Student: The target is a bacterial acylphosphatase, and the binder is a nanobody, numbered sequentially along its chain.

Target: MHIARYFLISGRVQGVGYRYFAMRAANHYQLSGYVRNLISGQVEIIVEGQREAIEGFKKELAAGPYHAQVVQLEEKVLEISGRYQGFRIDY

Starting design: QVQLVESGGGLVQAGGSLRLSCTASGRTYSIHNYAWFRQAPGKEREFLATVRVRDGNTYYMDSVKGRFTISRDKGKNTVYLQMDSLKPEDTAVYYCTAKPAKMRILRYWGQGTQVTVSS

The predicted pose of the binder on its target:
């Protein structure tokens, strides 16, 4: 079942390799979408793909790379758009 | 289930200090980190600082770095936020939070304590 999700990550999550970590995880789970840093210090992620893959991806996001400290992961349901080809870092 | 109770909020003049306390109680779970958030009227909730339980490592957002200090008392399951050089813009409800170590991305939240900084 294809679904879409928005994630907002708070904590020590910028400048610690989080965006690259997220891209590697998304590629592993064959998800499309993007990751970007927000001015607020949070990281924003949109993904589209299989429900089970997104659940695995979410667990990776909550753990984060070695130097990150993930304090909060917020999730919102989105309508699937089908507009993403692969997963990219959006600057 | 972890219950978090904040205390130490109140009214203080700009330039002053407050120390917030938060005691964790209930069934004891391994805690990965404690974090403080705040929410000013009409604004979104803002992450401020975190401490990782296993090694005591701390991290601060730039807005509070150098003025606020997060610490904990391991023996009492208590976390603190020392707030110095307070400004009127620090006026908000302050929330203590905790993330369990093992099973979920869930975060437990306290009820909040009001801090009001007058000019």
């Amino acid at each position: 079942m294809h679904i879409a999700r928005y994630f907002l990550i708070s904590g020590r999550v910028q400048g610690v390799g989080y965006r690259y970590f997220a891209m590697r995880a998304a590629n592993h789970y064959q998800l499309s979408g993007y990751v970007r840093n927000l001015i607020s210090g949070q990281v924003e992620i949109i993904v589209e793909g299989q429900r089970e893959a997104i659940e695995g991806f979410k667990k990776e996001l909550a753990a984060g790379p070695y130097h990150a400290q993930v304090v909060q992961l917020e999730e919102k349901v989105l309508e699937i758009s089908g507009r993403y080809q692969g997963f990219r870092i959006d600057y | 289930q972890v219950q978090l109770v904040e205390s130490g909020g109140g009214l203080v003049q700009a330039g002053g200090s407050l120390r917030l306390s938060c005691t964790a109680s209930g069934r004891t779970y391994s805690i990965h980190n404690y974090a403080w958030f705040r929410q000013a009227p009409g604004k979104e909730r803002e992450f401020l600082a975190t401490v990782r339980v296993r090694d005591g490592n701390t991290y601060y957002m730039d807005s509070v770095k150098g003025r606020f200090t997060i610490s904990r008392d391991k023996g009492k399951n208590t976390v603190y936020l020392q707030m110095d050089s307070l400004k009127p813009e620090d006026t908000a409800v302050y929330y203590c939070t905790a993330k369990p170590a093992k099973m979920r991305i869930l975060r437990y939240w306290g009820q909040g304590t009001q801090v009001t900084v007058s000019s």

How does this design sit on the target?

Tutor: It has no well-defined position in the predictions, so we can't assign contacts to it. All structures and outcomes here come from computation rather than experiment. Each trial is compared with the reference, the best design so far, which begins as this one.

Student: Does predicted binding survive I105A intact?

Tutor: No, it weakens. This shortens a hydrophobic side chain in the binder's CDR3 to a methyl group. Neither version has a reliable pose, so no contact explains the drop.

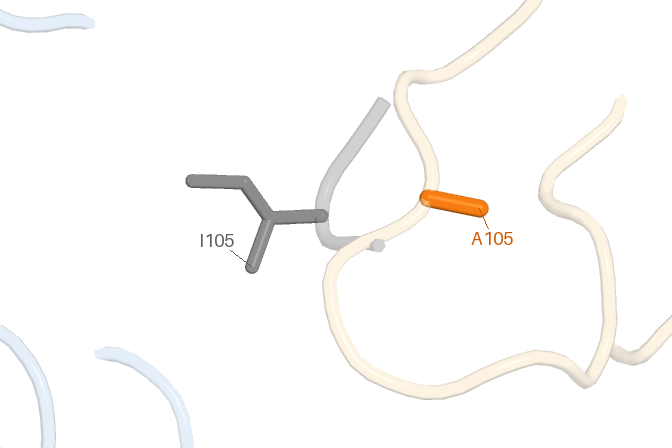
Close-up of I105A with the old binder laid onto the new pose, the old side chain gray and the new one orange; target residues, blue in these views, are too distant to appear. The close-ups each come from a single predicted structure, whose polar contacts are dashed; a bond that most other predictions lack is treated as absent in the text.

Student: Is T50R with R52H and I105A something I'd regret ordering?

Tutor: Probably; predicted binding gets worse. In the binder's CDR2, a small threonine becomes a long, positive arginine, and a nearby arginine becomes histidine. The pose stays uncertain, and we can't separate these substitutions from the accompanying CDR3 truncation.

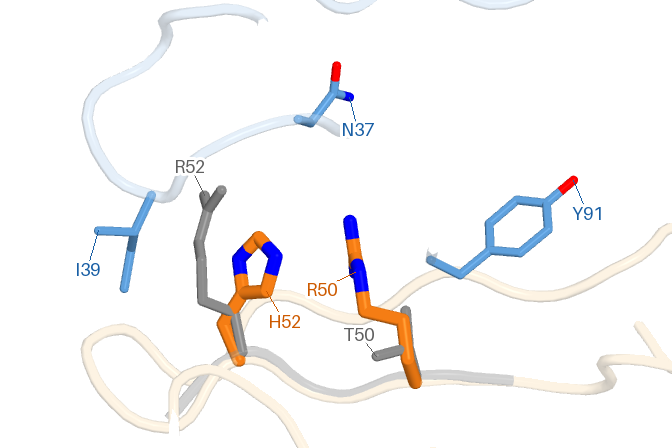
T50R and R52H with the old binder laid onto the new pose, showing target Asn37, Ile39 and Tyr91.

Student: Is K102S worth synthesizing if my goal is tighter binding?

Tutor: No, it is expected to bind worse. Serine removes a positive charge and most of the side chain's reach from this CDR3 position, and the binder still finds no definite placement.

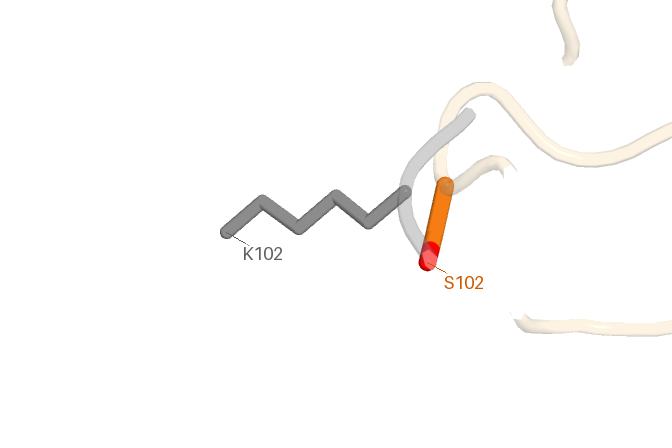
Close-up of K102S, with no target residue near enough to be drawn.

Student: How do R52Y and Y59H alter the interaction?

Tutor: The modelled interaction is diminished. CDR2 trades an arginine for an aromatic ring, and a tyrosine for a smaller, more polar ring. With no dependable pose, the cause is unclear.

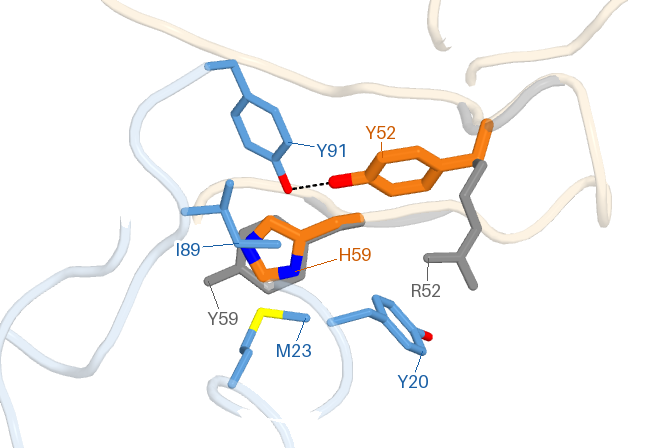
R52Y and Y59H with the old binder laid onto the new pose, showing target Tyr20, Met23, Ile89 and Tyr91.

Student: What is the impact of A35I and T50H on binding strength?

Tutor: Predicted strength decreases. Both add bulk, one in CDR1 and the other in CDR2, without settling the binder on the target.

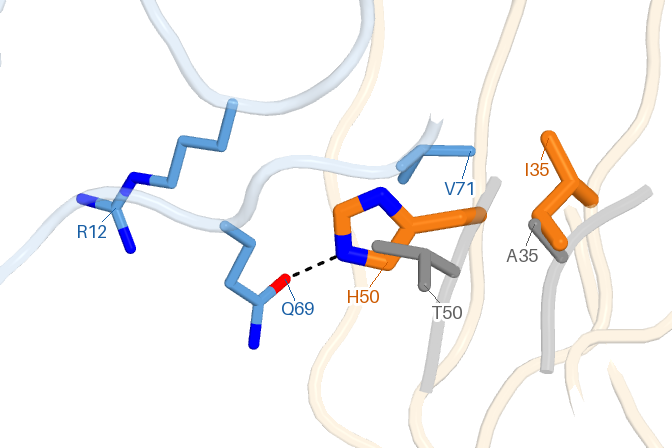
A35I and T50H, with target Arg12, Gln69 and Val71.

Student: Would T50A with Y59F strengthen the binder's grip?

Tutor: No, the computed grip weakens. Each substitution removes a hydroxyl from CDR2, and alanine also gives up a methyl group. The placement remains too uncertain to say which matters.

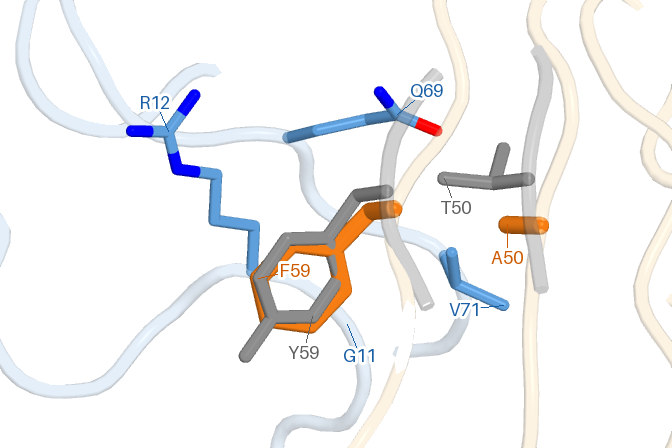
T50A and Y59F, with target Gly11, Arg12, Gln69 and Val71.

Student: Does binding come through N57Y, Y59H and K99F intact?

Tutor: No, it is predicted to weaken. Large rings replace an asparagine in CDR2 and a lysine in CDR3, while binder position 59 becomes histidine. There are again no trustworthy contacts to interpret. The starting design is still the reference.

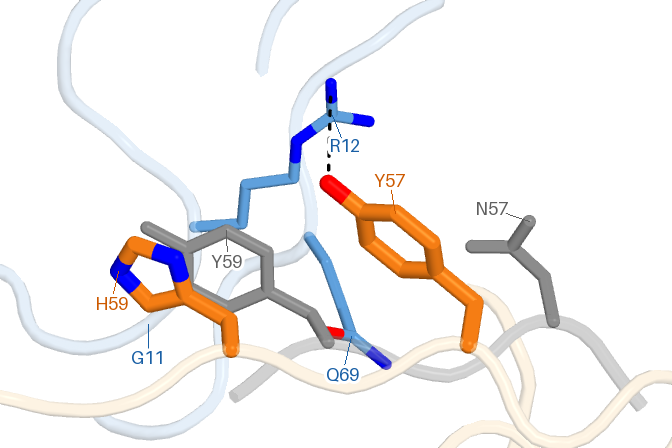
N57Y and Y59H, with target Gly11, Arg12 and Gln69.

Student: Would I regret ordering N33L, Y34M and Y59F together?

Tutor: No, predicted binding improves greatly, and a well-defined pose appears. In the binder's CDR1, Leu33 rests against target Gln69 and Val71, while Met34 makes no consistent contact. In CDR2, Phe59 lies against target Gly11 and Arg12. All those target residues are in strands.

Leucine plausibly suits the nonpolar valine better than asparagine does, and a flat ring can lie close over a glycine, which has no side chain. But no substitution earns the credit alone, and Y59F also appeared in a losing pair with T50A. All three carry forward in the new reference.

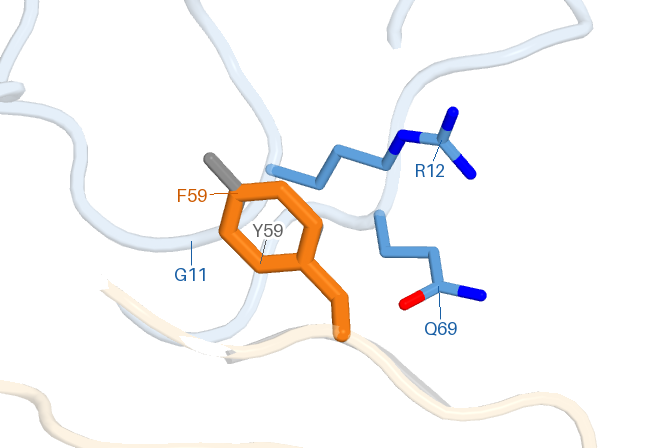
Y59F, with target Gly11, Arg12 and Gln69.

Student: Is the variant with Y29F and L106V worth making for tighter binding?

Tutor: Yes, likely worth it, as computed binding improves. Binder position 29 in CDR1 loses a hydroxyl, and position 106 in CDR3 becomes smaller. Neither touches the target consistently before or after, so contacts don't explain the gain, though an effect on loop shape is possible. Both join the reference.

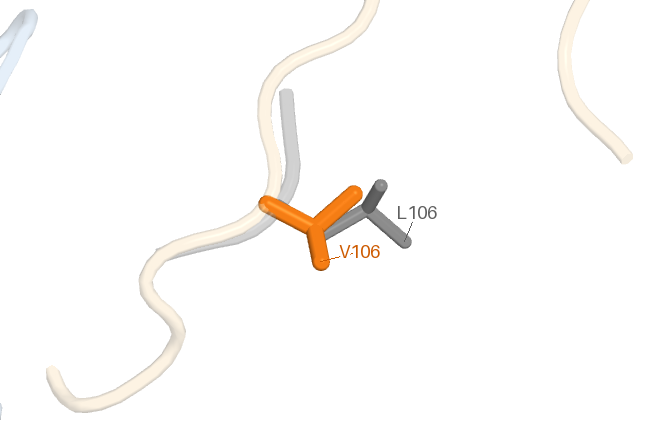
Close-up of L106V, with no target residue near enough to be drawn.

Student: How do T97I and K99M change the interaction?

Tutor: It is diminished in the prediction. In CDR3, Ile97 packs against target Val71, which threonine only grazed. But binder Lys99 was hydrogen bonding to the backbone of target Ala62 and Val70, and methionine merely brushes Val70. Binder Arg107 picks up a hydrogen bond to that valine's backbone, while binder Leu33 loses target Val71 and binder Lys102 loses target Ala63.

Methionine has lysine's reach without its amino group, so I infer that the added packing can't repay the lost bonds. The two substitutions aren't tested separately, though.

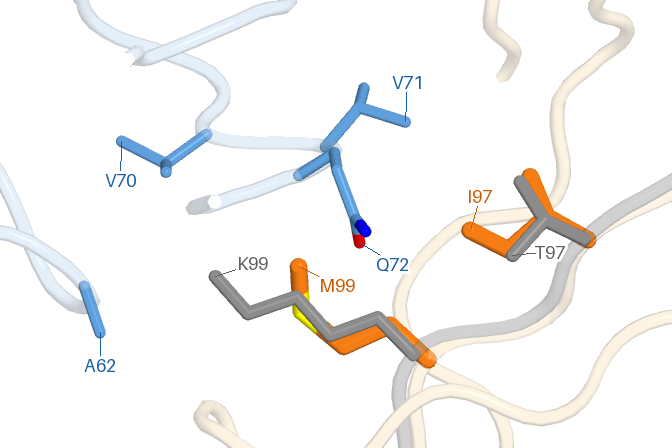
T97I and K99M, with target Ala62, Val70, Val71 and Gln72.

Student: What do L33V, K102R and I105N do to binding strength?

Tutor: Predicted strength falls sharply, and the pose becomes unreliable. In the reference, binder Leu33 meets target Gln69 and Val71, while binder Lys102 and Ile105 rest on Ala63 and Lys58, respectively, in a target helix. Valine is shorter, arginine has a broader tip, and asparagine is polar where isoleucine is greasy. Any of these could disturb the packing.

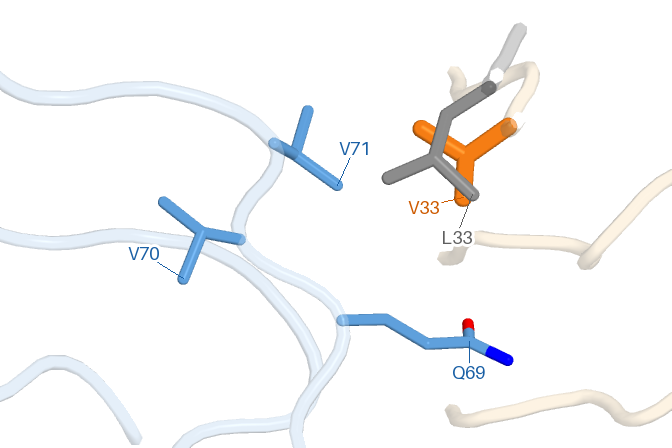
L33V, with target Gln69, Val70 and Val71.

Student: Would L33I with F59I tighten the grip?

Tutor: No, the modelled grip is far weaker, with no dependable pose left. Both binder positions stay hydrophobic, but isoleucine branches next to the backbone. It may reproduce neither leucine's fit against target Gln69 and Val71 nor the flat ring over target Gly11 and Arg12. Hydrophobicity alone seems insufficient for at least one of them.

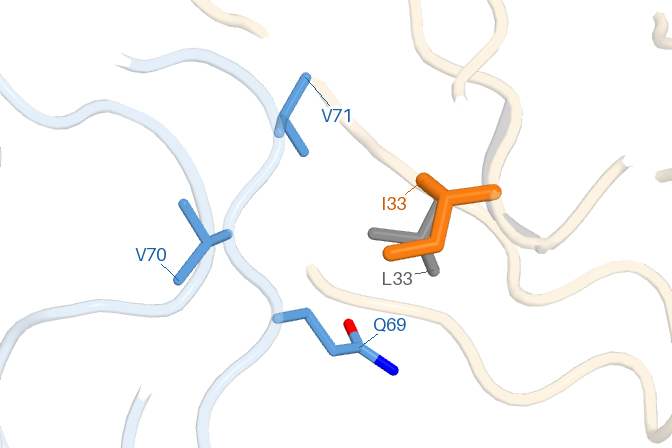
L33I with the variant laid onto the earlier design's pose, showing target Gln69, Val70 and Val71.

Student: Does binding survive L33P, F59Y and K102T intact?

Tutor: No, it is expected to weaken greatly. Binder Tyr59 keeps the ring's contacts with target Gly11 and Arg12, but Pro33 lets go of target Gln69 and Val71, and Thr102 of target Ala63.

The losses spread. Binder Ala35 leaves target Val71, binder Asn57 loses its hydrogen bond to target Gln69, and binder Lys99 loses its bond to the backbone of target Ala62. Binder Arg52 gains packing on target Gln69. Shorter side chains and proline's backbone constraint may be unsettling the loops together.

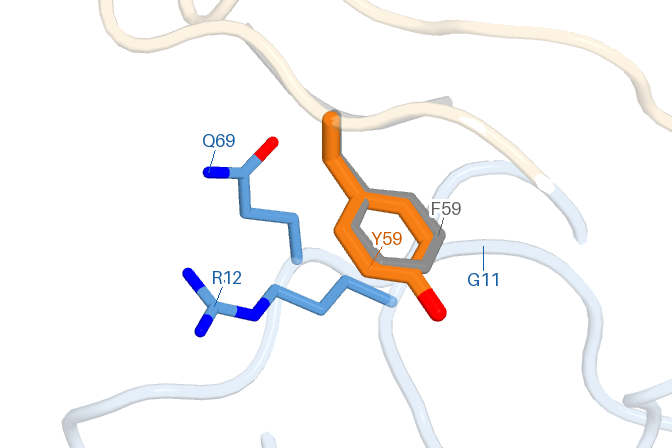
F59Y, with target Gly11, Arg12 and Gln69.

Student: Is I105F something I'd regret ordering?

Tutor: Probably; computed binding gets worse. Binder Ile105 touches target Lys58, and phenylalanine extends that contact to Lys59 and Ala62 along the same helix. Meanwhile, binder Lys102 loses target Ala63. The larger ring may nudge CDR3 out of position, so touching more of the target need not mean fitting it better.

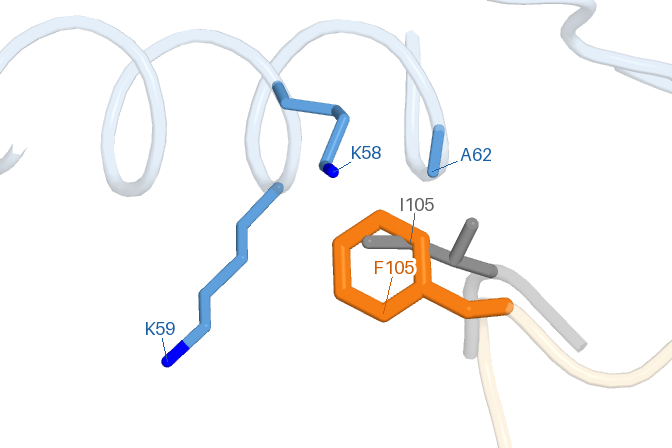
I105F, with target Lys58, Lys59 and Ala62.

Student: Is L33H with F59E worth synthesizing for tighter binding?

Tutor: No, it is predicted to bind far worse, and the binder's placement becomes uncertain. Histidine puts a polar ring where leucine met target Gln69 and Val71. Glutamate could in principle pair with target Arg12, but it gives up the aromatic face lying over that residue and Gly11. I infer that these patches prefer nonpolar packing, without knowing which loss costs more.

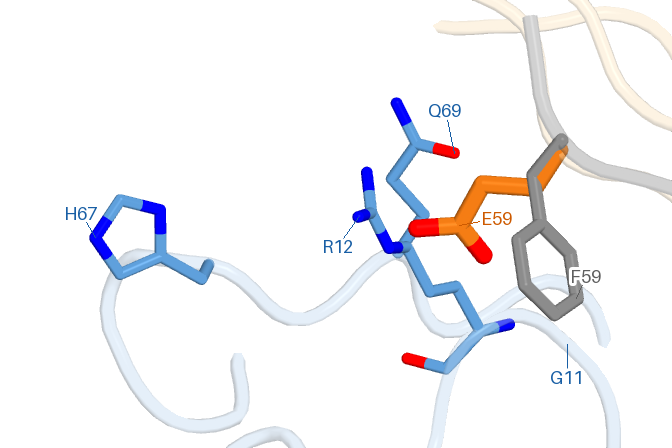
F59E with the variant laid onto the earlier design's pose, showing target Gly11, Arg12, His67 and Gln69.

Student: How do R52N and F59Y affect the interaction?

Tutor: The predicted interaction is diminished. Binder position 52 only skims target Gln69 either way, and Tyr59 still covers target Gly11 and Arg12.

The differences lie elsewhere. Binder Asn57 loses its hydrogen bond to target Gln69, and binder Lys99 trades its bond to the backbone of target Val70 for simple packing. Binder Lys102 gains a backbone-to-backbone hydrogen bond with target Ala63. That suggests a small shift in seating. The Asn57 bond disappears in both variants that restore Tyr59, though neither isolates the tyrosine.

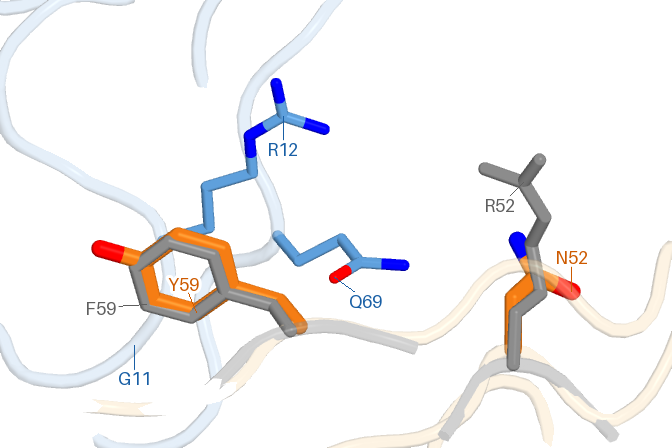
R52N and F59Y, with target Gly11, Arg12 and Gln69.

Student: What impact do T50I, R52G and F59M have on binding strength?

Tutor: Modelled strength drops steeply, and the pose is no longer reliable. Binder Thr50 sits against target Gln69 and Val71, where isoleucine may be too bulky. Glycine removes a side chain that only brushed target Gln69, but could loosen CDR2. Methionine offers a flexible chain in place of the ring on target Gly11 and Arg12. Their effects can't be separated.

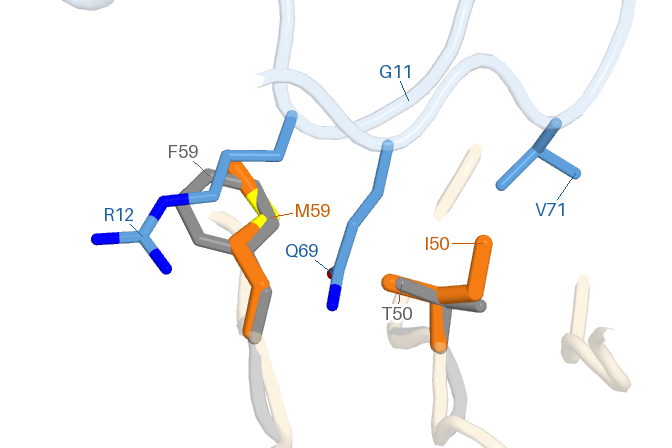
T50I and F59M with the variant laid onto the earlier design's pose, showing target Gly11, Arg12, Gln69 and Val71.

Student: Would A35L, K102E and R107M strengthen the grip?

Tutor: No, the predicted grip weakens greatly, and the binder loses its definite placement. Binder Ala35 already reaches target Val71, so leucine may crowd it. Glutamate reverses the charge of the lysine resting on target Ala63, near a helix end where backbone carbonyls generally favor positive groups. Methionine replaces an arginine only lightly touching target Val71, Gln72 and Leu73. No single culprit can be identified.

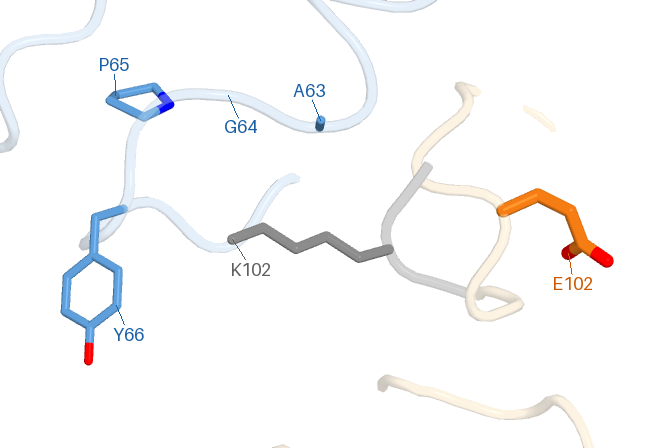
K102E with the variant laid onto the earlier design's pose, showing target Ala63, Gly64, Pro65 and Tyr66.

Student: Does binding survive R107H intact?

Tutor: Yes, and it is predicted to improve. Where the CDR3 arginine only skimmed the target strand, His107 hydrogen bonds to the backbone of target Val71 and Leu73 and packs against Gln72. Histidine is compact, and its ring nitrogens can donate or accept hydrogen bonds, which plausibly suits exposed strand backbone. This substitution is made alone, so it earns the credit, and it enters the reference.

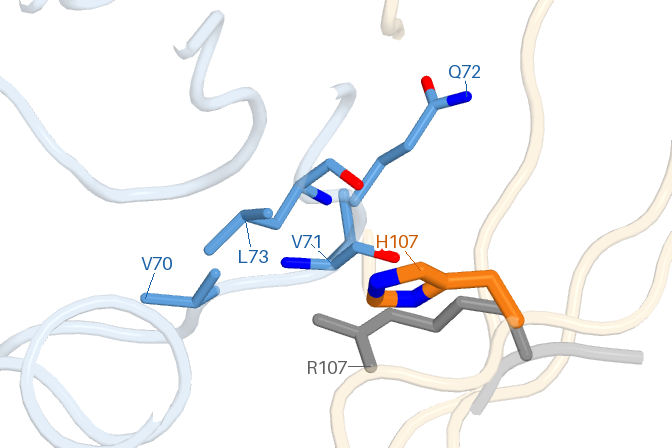
R107H, with target Val70, Val71, Gln72 and Leu73.

Student: Which design is best overall?

Tutor: The one carrying Y29F, N33L, Y34M, Y59F, L106V and R107H. It has a well-defined modelled interface and is predicted to bind far better than the starting design.

Final design: QVQLVESGGGLVQAGGSLRLSCTASGRTFSIHLMAWFRQAPGKEREFLATVRVRDGNTFYMDSVKGRFTISRDKGKNTVYLQMDSLKPEDTAVYYCTAKPAKMRIVHYWGQGTQVTVSS

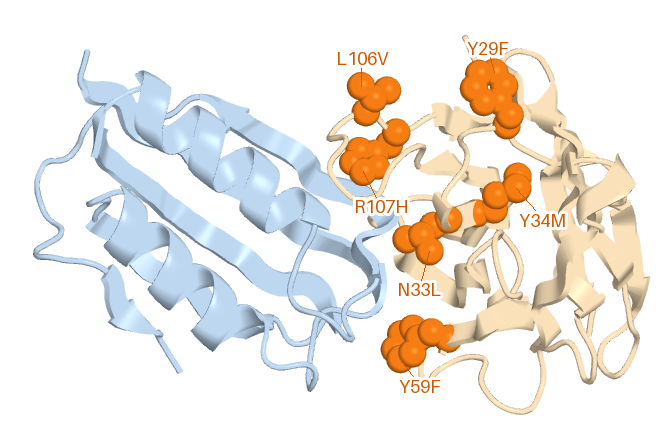
The whole final complex, with the target pale blue, the binder pale orange and the side chains that differ from the start as orange spheres.

Student: So what does this target want from a binder?

Tutor: The predictions favor closely fitted packing around target Val71. Binder Leu33, Ala35 and Thr50 gather there with framework Phe37 and Phe47, while framework Trp109 meets target Gln72. That suggests keeping leucine at binder position 33, small side chains at 35 and 50, and the framework aromatics. Binder position 59 appears to want a flat, nonpolar ring over target Gly11 and Arg12.

Around that packing, they favor well-placed hydrogen bonds: binder Asn57 to target Gln69, binder Lys99 to the backbone of target Ala62 and Val70, and binder His107 to the backbone of target Val71 and Leu73. On the target helix, binder Lys102, Met103 and Ile105 supply long or moderately sized side chains against Lys58, Lys59 and Ala63.

The predictions argue against a bulky ring at binder position 105. Less firmly, since those substitutions come in groups, they also argue against reshaping Leu33, crowding positions 35 and 50, removing the ring at 59, stripping the amino group from Lys99, or replacing Lys102.